# Designing a minibinder against aphid TNF receptor-associated factor 6-B

A phenylalanine on a target helix is the landmark of this site on TNF receptor-associated factor 6-B from Aphididae. A tryptophan, a methionine, a histidine and two arginines also face the binder, a helical protein of 66 residues.

Target sequence, possibly a single domain: MERILLSGQIISKTSAGAAVDTERLREIGTYNGTVFTIEDSSVAGSGRPRGLTTAFVYYWRVDAFWRLSFGADGLARSPPFYVSPRSYRISLSVHSDMTARTVRVAAVSIAGEYDAQLRWPFAHRLRLSVLDQTDVGPEDIVSRIWDDVRCTAAEPPTLPHQNPAHHRRQKQPTAAEAECASMEFRHDVLTYRRYAAGDSIVVKLTVFLQQ

Starting binder: DMTEEEQLDMYEKAVKRVIRESAKTDPDLQSDDPEKRAAKRLDIIQFVTRLFIQMVKALAEAKAAQ

Predicted structure:
């Protein structure tokens, strides 16, 4: 199946709207991922236009994963990225814990340029995946859809006087407040199929951007 | 580019670290029974060894592809 191509390919590849969306996103230049439009079959009504949902998809290849596991803290983080123009800033993390024998992948809220204009807690639904890197019949490790996201932002830079005190006290969220979604599985799961190909795993974040 | 000696040093340090960290909470490592302690240490060593084999295989495959 064409999972690597999904990072550069739009599900509705014949859509002129998809090509326009890609050009608009390039002009804004503030995020690092692929936006595509999917049909939302949950839209009711025979004869109605089918609903479309925009999703942001980011792939992170964690190189040297087994070597990471032998490191002092077993932790790696992706470069931070924006999930859409003028929006939330996210980083992915992976933590290999040899003591607990677990791997945890997470999406973490990072202080972003637009945080003061955004709704908090984080407004979008998320899904994390670890890809099965086989060519035929992939079965990814997939989290639940996170629709109760509670991660928060650093304190906004400027606010009306009615809320002045909160700016100074809450500049960065704690680790628990910054984590938007996570998925944990046992380490030996990675020995099956091709979740680990060579010394790498691929983490996928899907952000449902709601139109 | 890692030598075998460097790989083995990494492995040994990981085993020692995992045993040390596990001893803080694991009841078998905290047991007065030396057989329980030895069995748990062996279980930890076996786990770290399986991961080490994966790392060595990955490094060998990367070298062969060059």
């Amino acid at each position: 199946m064409e999972r690597i191509l999904l990072s550069g390919q739009i599900i509705s590849k014949t859509s002129a709207g998809a090509a326009v969306d890609t050009e608009r996103l390039r002009e804004i230049g503030t995020y690092n991922g692929t936006v595509f439009t999917i049909e939302d079959s949950s839209v009711a009504g025979s004869g109605r236009p089918r609903g479309l949902t925009t999703a942001f998809v980011y792939y992170w290849r964690v190189d040297a994963f087994w070597r990471l596991s032998f490191g002092a803290d077993g932790l790696a983080r992706s470069p931070p990225f924006y999930v859409s123009p003028r929006s939330y800033r996210i980083s992915l993390s992976v933590h290999s814990d040899m003591t607990a024998r677990t791997v945890r992948v997470a999406a973490v809220s990072i202080a972003g340029e637009y945080d003061a204009q955004l709704r908090w807690p984080f407004a979008h639904r998320l899904r994390l995946s670890v890809l099965d890197q086989t060519d035929v019949g992939p079965e990814d490790i997939v989290s639940r859809i996170w629709d109760d996201v509670r991660c928060t932002a650093a304190e906004p830079p400027t606010l009306p006087h009615q809320n002045p005190a909160h700016h100074r006290r809450q500049k960065q969220p704690t680790a628990a407040e910054a984590e938007c979604a996570s998925m944990e599985f046992r380490h030996d799961v990675l020995t099956y199929r091709r979740y680990a190909a060579g010394d790498s795993i691929v983490v996928k974040l899907t952000v449902f951007l709601q139109q | 580019d890692m030598t075998e000696e460097e790989q083995l040093d990494m492995y040994e340090k990981a085993v020692k670290r995992v045993i040390r960290e596990s001893a803080k909470t694991d009841p078998d490592l905290q047991s007065d029974d030396p057989e329980k302690r030895a069995a748990k240490r062996l279980d930890i060593i076996q786990f770290v060894t399986r991961l080490f084999i994966q790392m060595v295989k990955a490094l060998a495959e990367a070298k062969a592809a060059q």

All structures here are predicted, and every shift in binding comes from computational scoring of those interfaces rather than from measurement.

The binder's first helix lies against the target's Arg67, Phe70 and Met98. Its second runs from the target's Arg101, past His187 and Trp66, to the loop holding Gly198 and Asp199. Each step makes changes to the working design, the best binder up to that point.

## 1. M10F, F47A, L51A and L59R

The binder's Met10 touches the target's Arg67 and Phe70, Phe47 touches Met98, Arg101 and His187, and Leu51 touches Trp66, Phe70, Met98 and His187. Leu59 has no consistent partner. Predicted affinity decreases sharply, and the variant cannot be placed reliably. The two alanines probably hollow out the interface, though no single change can be blamed.

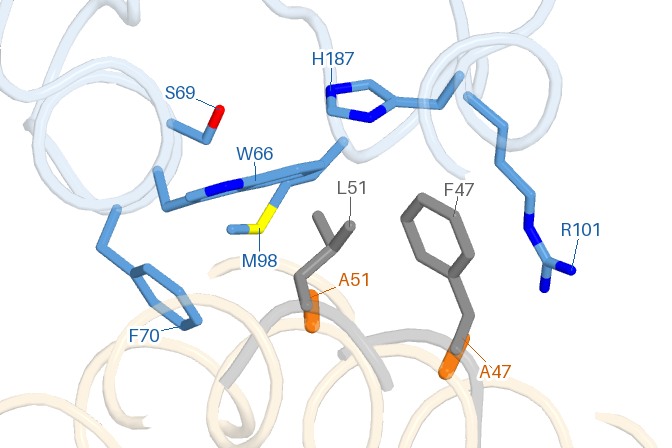
L51A and F47A overlaid on the earlier pose near Phe70, Met98 and His187, with old side chains gray, new ones orange and target residues blue. Here and below, any dashes link polar atoms that lie close in one sampled model; the text counts only contacts that most of the models share.

## 2. D43E

The binder's Asp43 forms a salt bridge with the target's Arg101. With glutamate there, the design ranks worse. Glu43 keeps the bridge and adds packing, while the binder's Lys40 no longer sits near the arginine's positive charge. These contacts do not explain the loss, but the longer side chain may cost more to hold in place.

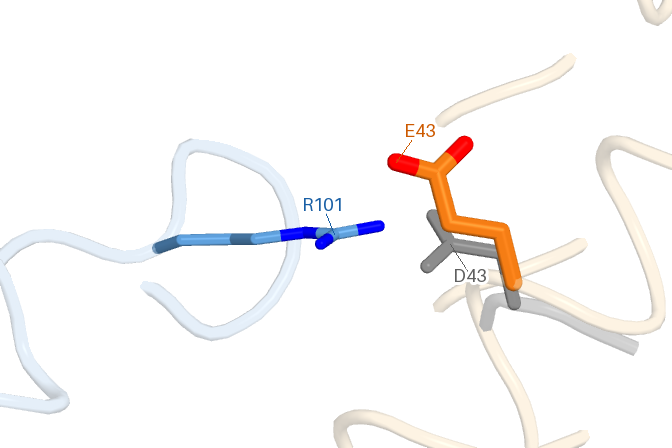
D43E beside the target's Arg101.

## 3. M10Q, L51P, M55Q and L59H

The binder's Met10, Leu51 and Met55 all meet the target's Phe70, and the last two also meet Trp66. Leu59 makes no lasting contact. Predicted affinity is much lower, with no dependable binding pose. Proline likely disrupts the second helix, and the glutamines bring polar groups to an aromatic patch, but their effects cannot be separated.

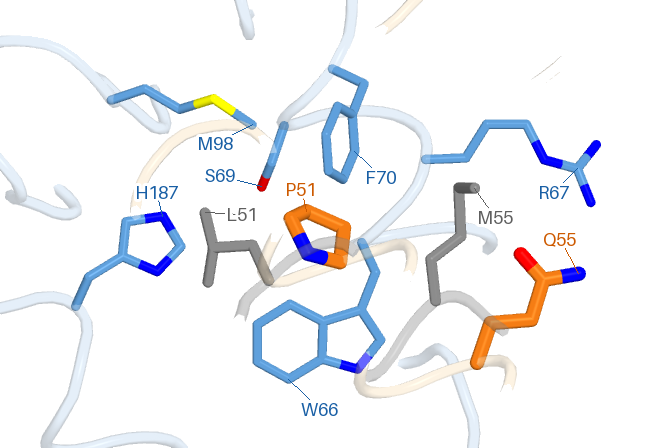
L51P and M55Q overlaid on the earlier pose near Trp66, Phe70 and Met98.

## 4. F47Q

The ring of the binder's Phe47 spans the target's Met98, Arg101 and His187. Glutamine in its place lowers predicted affinity. Gln47 touches and hydrogen-bonds to Arg101 but loses the other two partners, so one polar bond seems a poor exchange for the ring's broad surface.

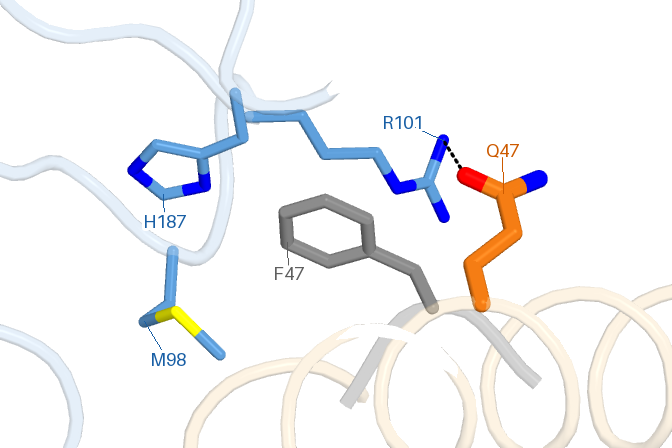
F47Q with the target's Met98, Arg101 and His187.

## 5. F47E

This change puts a negative charge where the binder's Phe47 meets the target's Met98, Arg101 and His187. The variant ranks worse. Glu47 rests against Arg101 alone without forming a salt bridge, and the binder's Asp43 loses its own. Lost packing and crowded acids may both contribute.

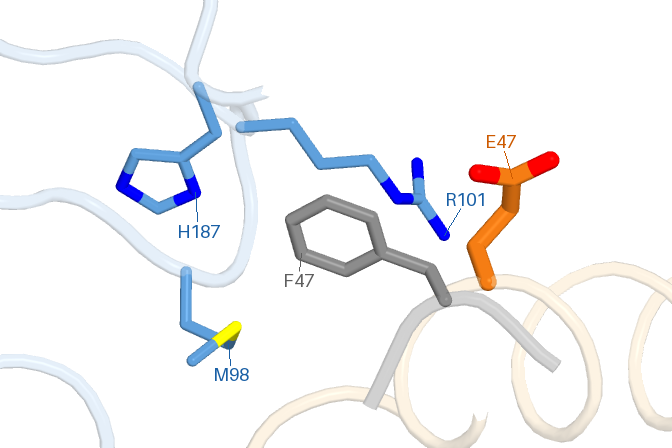
F47E with the target's Met98, Arg101 and His187.

## 6. F47D

A shorter acid now replaces the binder's Phe47 and its three-way contact. Predicted affinity decreases. Asp47 does form a salt bridge with the target's Arg101, but Asp43's bridge disappears, and Met98 and His187 are out of reach. The charge pair apparently just moves, at the cost of the ring.

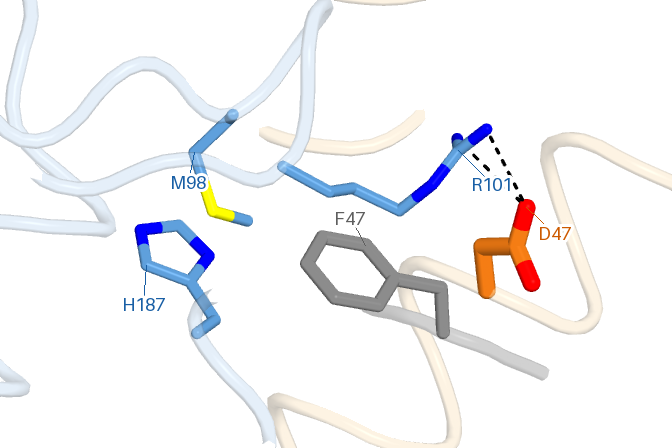
D47 from the F47D change, with the target's Met98, Arg101 and His187.

## 7. F47Y

Tyrosine adds a hydroxyl to the binder's ring that lies against the target's Met98, Arg101 and His187. Predicted affinity increases, and this becomes the working design. Tyr47 keeps all three contacts and hydrogen-bonds to His187, while the binder's Val48 gains contact with Met98. A polar group likely helps here because it supplements the aromatic packing.

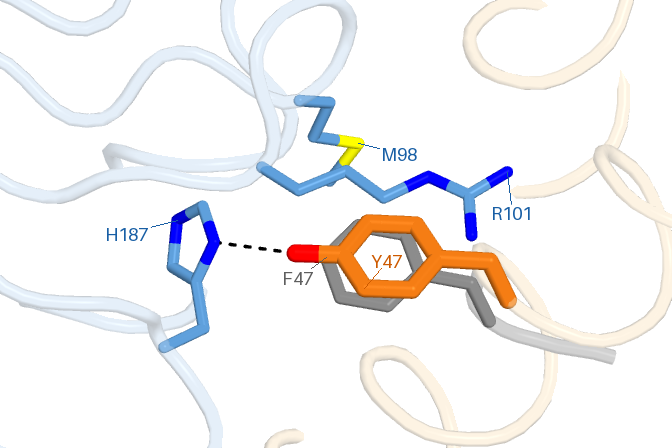
F47Y with the target's Met98, Arg101 and His187.

## 8. A14Q, R17G, E21L and D43P

The binder's Ala14 sits against the target's Phe70, and Arg17 touches Ala72 and hydrogen-bonds to the backbone of Phe70 and Gly71. Glu21 grazes Thr99, and Asp43 pairs with Arg101. The variant ranks far worse, and its position on the target is uncertain. Two polar anchors are removed at once, and glycine and proline may also weaken both helices.

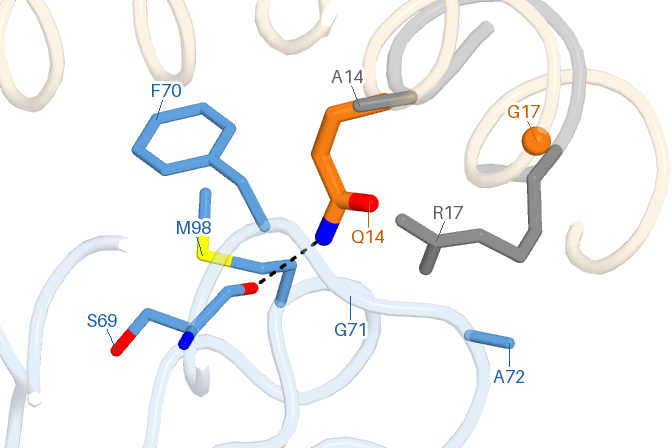
A14Q and R17G near the target's Phe70, Gly71 and Ala72.

## 9. R17H

Here only the binder's Arg17 changes, the residue that reaches the target's Ala72 and the backbone of Phe70 and Gly71. Predicted affinity is lower. His17 finds no consistent partner, although the binder's Ala14 now touches Met98. Histidine is probably too short to reach the backbone where the target helix ends.

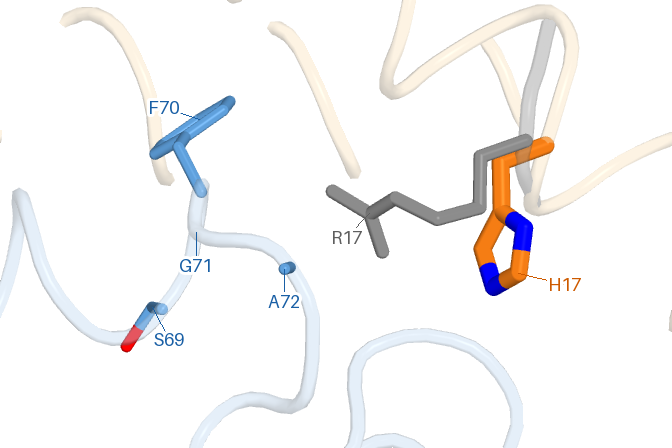
R17H near the target's Phe70, Gly71 and Ala72.

## 10. Q54E

The binder's Gln54 lies against the target's Trp66 and Thr191. Predicted affinity is essentially unchanged, and the working design keeps glutamine. Glu54 has nearly the same shape and touches the same residues, suggesting that its charge matters little here.

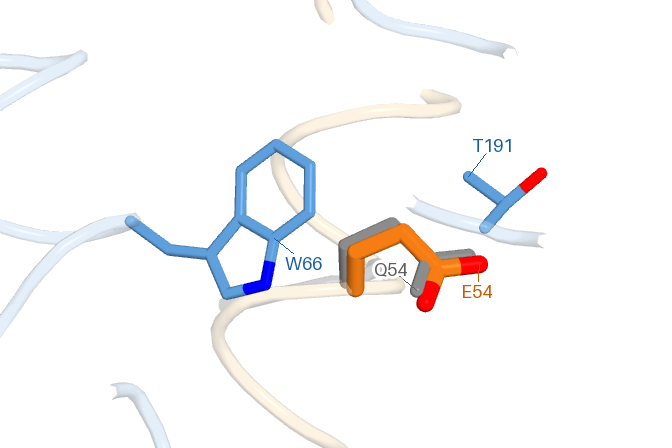
Q54E with the target's Trp66 and Thr191.

## 11. I44G

The binder's Ile44 only brushes the target's Arg101. With glycine, predicted affinity decreases steeply. Gly44 remains a marginal contact, the binder's Ala14 gains Met98, and Lys40 is no longer near Arg101, none of which explains so large a loss. Isoleucine may support the binder's own fold, which a flexible glycine would loosen.

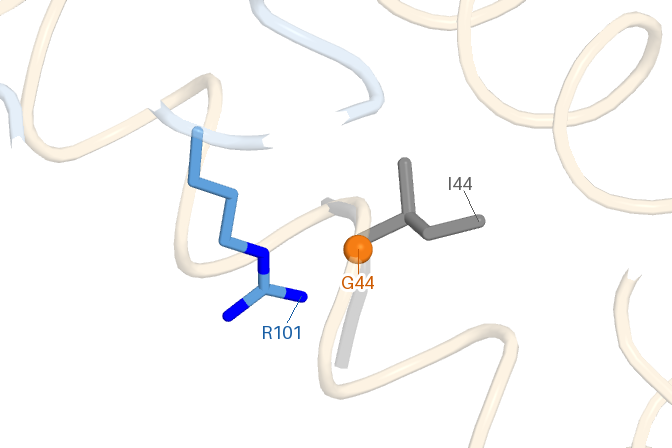
I44G beside the target's Arg101.

## 12. M10L, Y11R, Y47S and L51F

The binder's Met10 touches the target's Phe70, and Tyr11 skims it. Tyr47 covers Met98, Arg101 and His187, while Leu51 meets Phe70, Met98 and His187. This combination ranks far worse and yields no trustworthy pose. Losing the ring at 47 fits the earlier single changes, though phenylalanine at 51 may also crowd the interface.

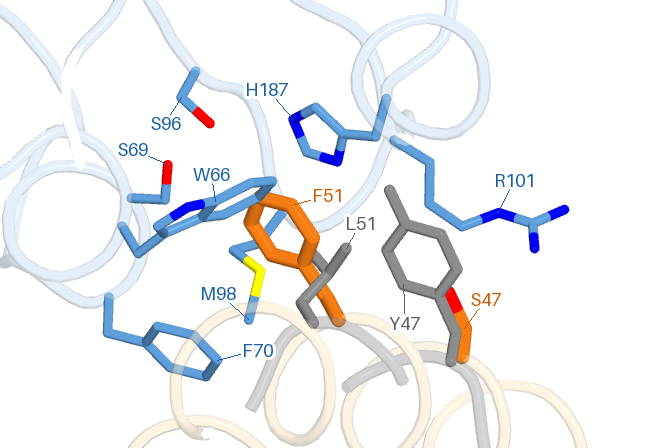
L51F and Y47S near the target's Phe70, Met98, Arg101 and His187.

## 13. A58G

The binder's Ala58 touches the target's Asp199. The glycine variant ranks about level and is not carried forward. Gly58 makes only glancing contact with Gly198 and Asp199, so the methyl group seems to contribute little.

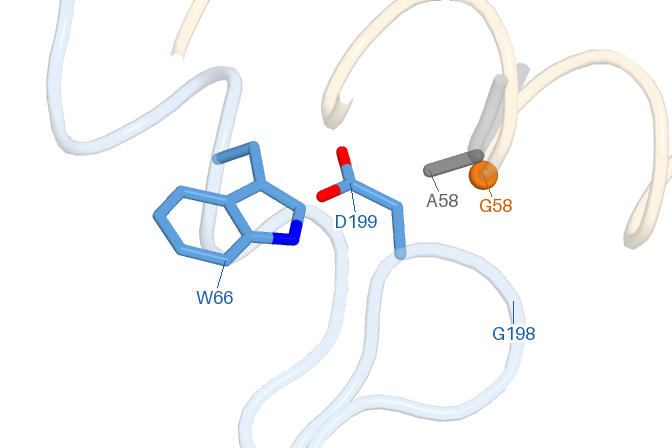
A58G near the target's Trp66, Gly198 and Asp199.

## 14. M10L, Q54V, A58Q and E61T

The binder's Met10 contacts the target's Phe70, Gln54 contacts Trp66 and Thr191, and Ala58 contacts Asp199. Glu61 grazes Arg194 and Gly198. Predicted affinity is higher, and all four changes enter the working design.

Leu10 now meets both Arg67 and Phe70, Val54 rests on Trp66, and Gln58 touches Gly198 and hydrogen-bonds to the backbone of Ala196. Thr61 has no regular partner. The binder's Leu59 gains Trp66 and Asp199, while Val48 loses Met98 and Met55 loses Arg67. Better nonpolar coverage of the two target rings is a plausible reason, but no change is isolated.

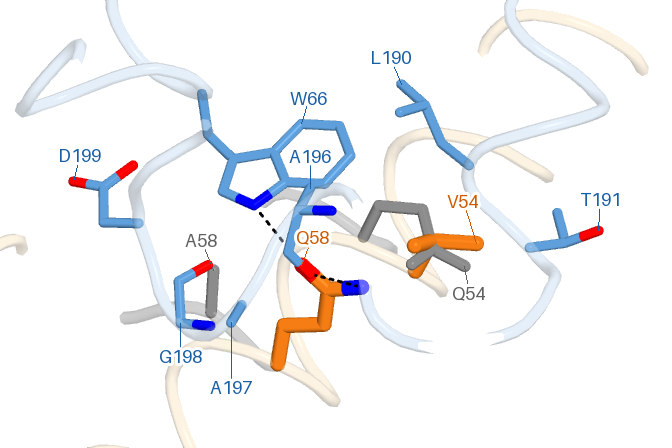
A58Q and Q54V near the target's Trp66, Ala196 and Gly198.

## 15. M2L, Y47F, L51Q and L59Q

The binder's Met2 touches the target's Arg67, and Tyr47 hydrogen-bonds to His187. Leu51 sits among Phe70, Met98 and His187, and Leu59 meets Trp66 and Asp199. The result ranks worse.

Leu2 keeps Arg67, though Leu10 loses it. Phe47 keeps the ring contacts and adds Asp188 but lacks the hydrogen bond. Gln51 bonds to His187 and Asp188 while leaving Phe70, and Gln59 leaves Trp66. The new polar bonds apparently fail to offset these combined losses.

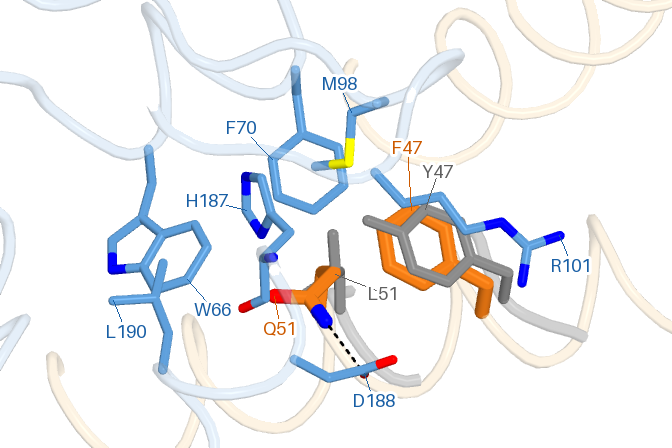
L51Q and Y47F near the target's Phe70, His187 and Asp188.

## 16. V18W

The binder's Val18 nestles against the target's Met98. Tryptophan brings a large decrease in predicted affinity. Trp18 still touches Met98 and hydrogen-bonds to its backbone, but the binder's Tyr47 loses Met98, Phe52 loses Phe70, and Leu59 loses Trp66. The bulky ring probably wedges the second helix out of position.

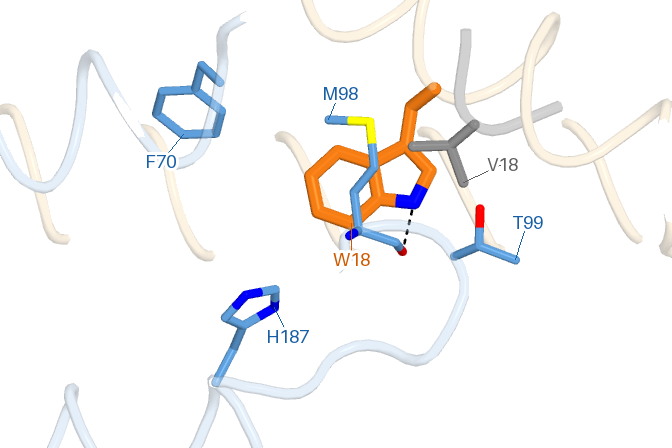
V18W near the target's Phe70, Met98 and Thr99.

## 17. Q58A

The binder's Gln58 hydrogen-bonds to the backbone of the target's Ala196 and touches Gly198. Restoring alanine leaves predicted affinity about the same, and the working design retains glutamine. Ala58 touches Trp66, while the binder's Leu51 gains Trp66, Val54 gains Leu190, and Leu59 gains Gly198. The hydrogen bond therefore seems dispensable, and Gln58 is unlikely to explain the gain in step 14.

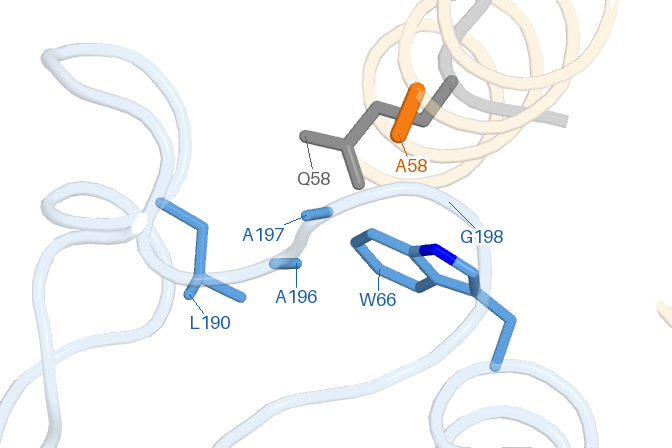
Q58A near the target's Trp66, Ala196 and Gly198.

## 18. L10I, Y47W, L51Q and F52K

The binder's Leu10, Leu51 and Phe52 surround the target's Phe70, with Leu10 also touching Arg67. Tyr47 lies against Met98, Arg101 and His187. Predicted affinity is lower.

Ile10 loses Arg67, and Trp47 keeps the packing without the His187 hydrogen bond. Gln51 bonds to Asp188 but leaves His187, and Lys52 still touches Phe70. The binder's Ala62 gains Gly198, while Leu59 loses Trp66. A more polar setting for Phe70 may hurt, though the four changes are confounded.

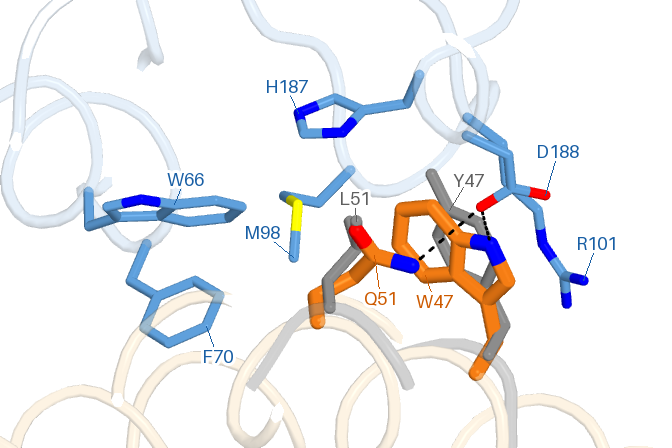
Y47W and L51Q near the target's Phe70, His187 and Asp188.

## What this target wants from a binder

The best design is the one from step 14, carrying M10L, F47Y, Q54V, A58Q and E61T. It ranks far better than the start, and its interface is predicted with confidence.

Final binder: DMTEEEQLDLYEKAVKRVIRESAKTDPDLQSDDPEKRAAKRLDIIQYVTRLFIVMVKQLATAKAAQ

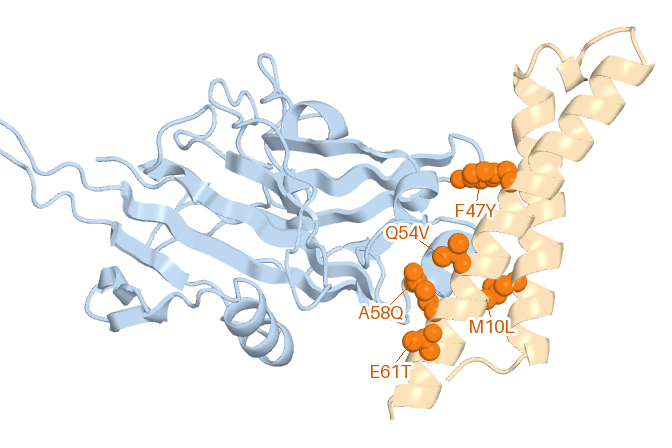
The final complex, with the target pale blue, the binder pale orange and side chains that differ from the start as orange spheres.

The predictions favor a nonpolar surface around the target's Phe70 and Trp66, supplied by the binder's Leu10, Ala14, Leu51, Phe52, Val54, Met55 and Leu59. Every variant replacing Leu51 ranks worse, although each carries other changes too. Position 47 favors an aromatic ring across the target's Met98, Arg101 and His187, with tyrosine's added hydrogen bond doing best.

At the edges, the predictions prefer arginine at binder position 17 to reach the target backbone, and aspartate at 43 to pair with the target's Arg101. Position 58 is tolerant, and 54 accepts glutamate as readily as glutamine.

The models argue against bulk at 18, glycine at 44, and trading the ring at 47 for a smaller polar group. Proline within the helices also looks risky, though it is never tested alone. Here, a new hydrogen bond or salt bridge tends to raise predicted affinity only when the existing packing survives.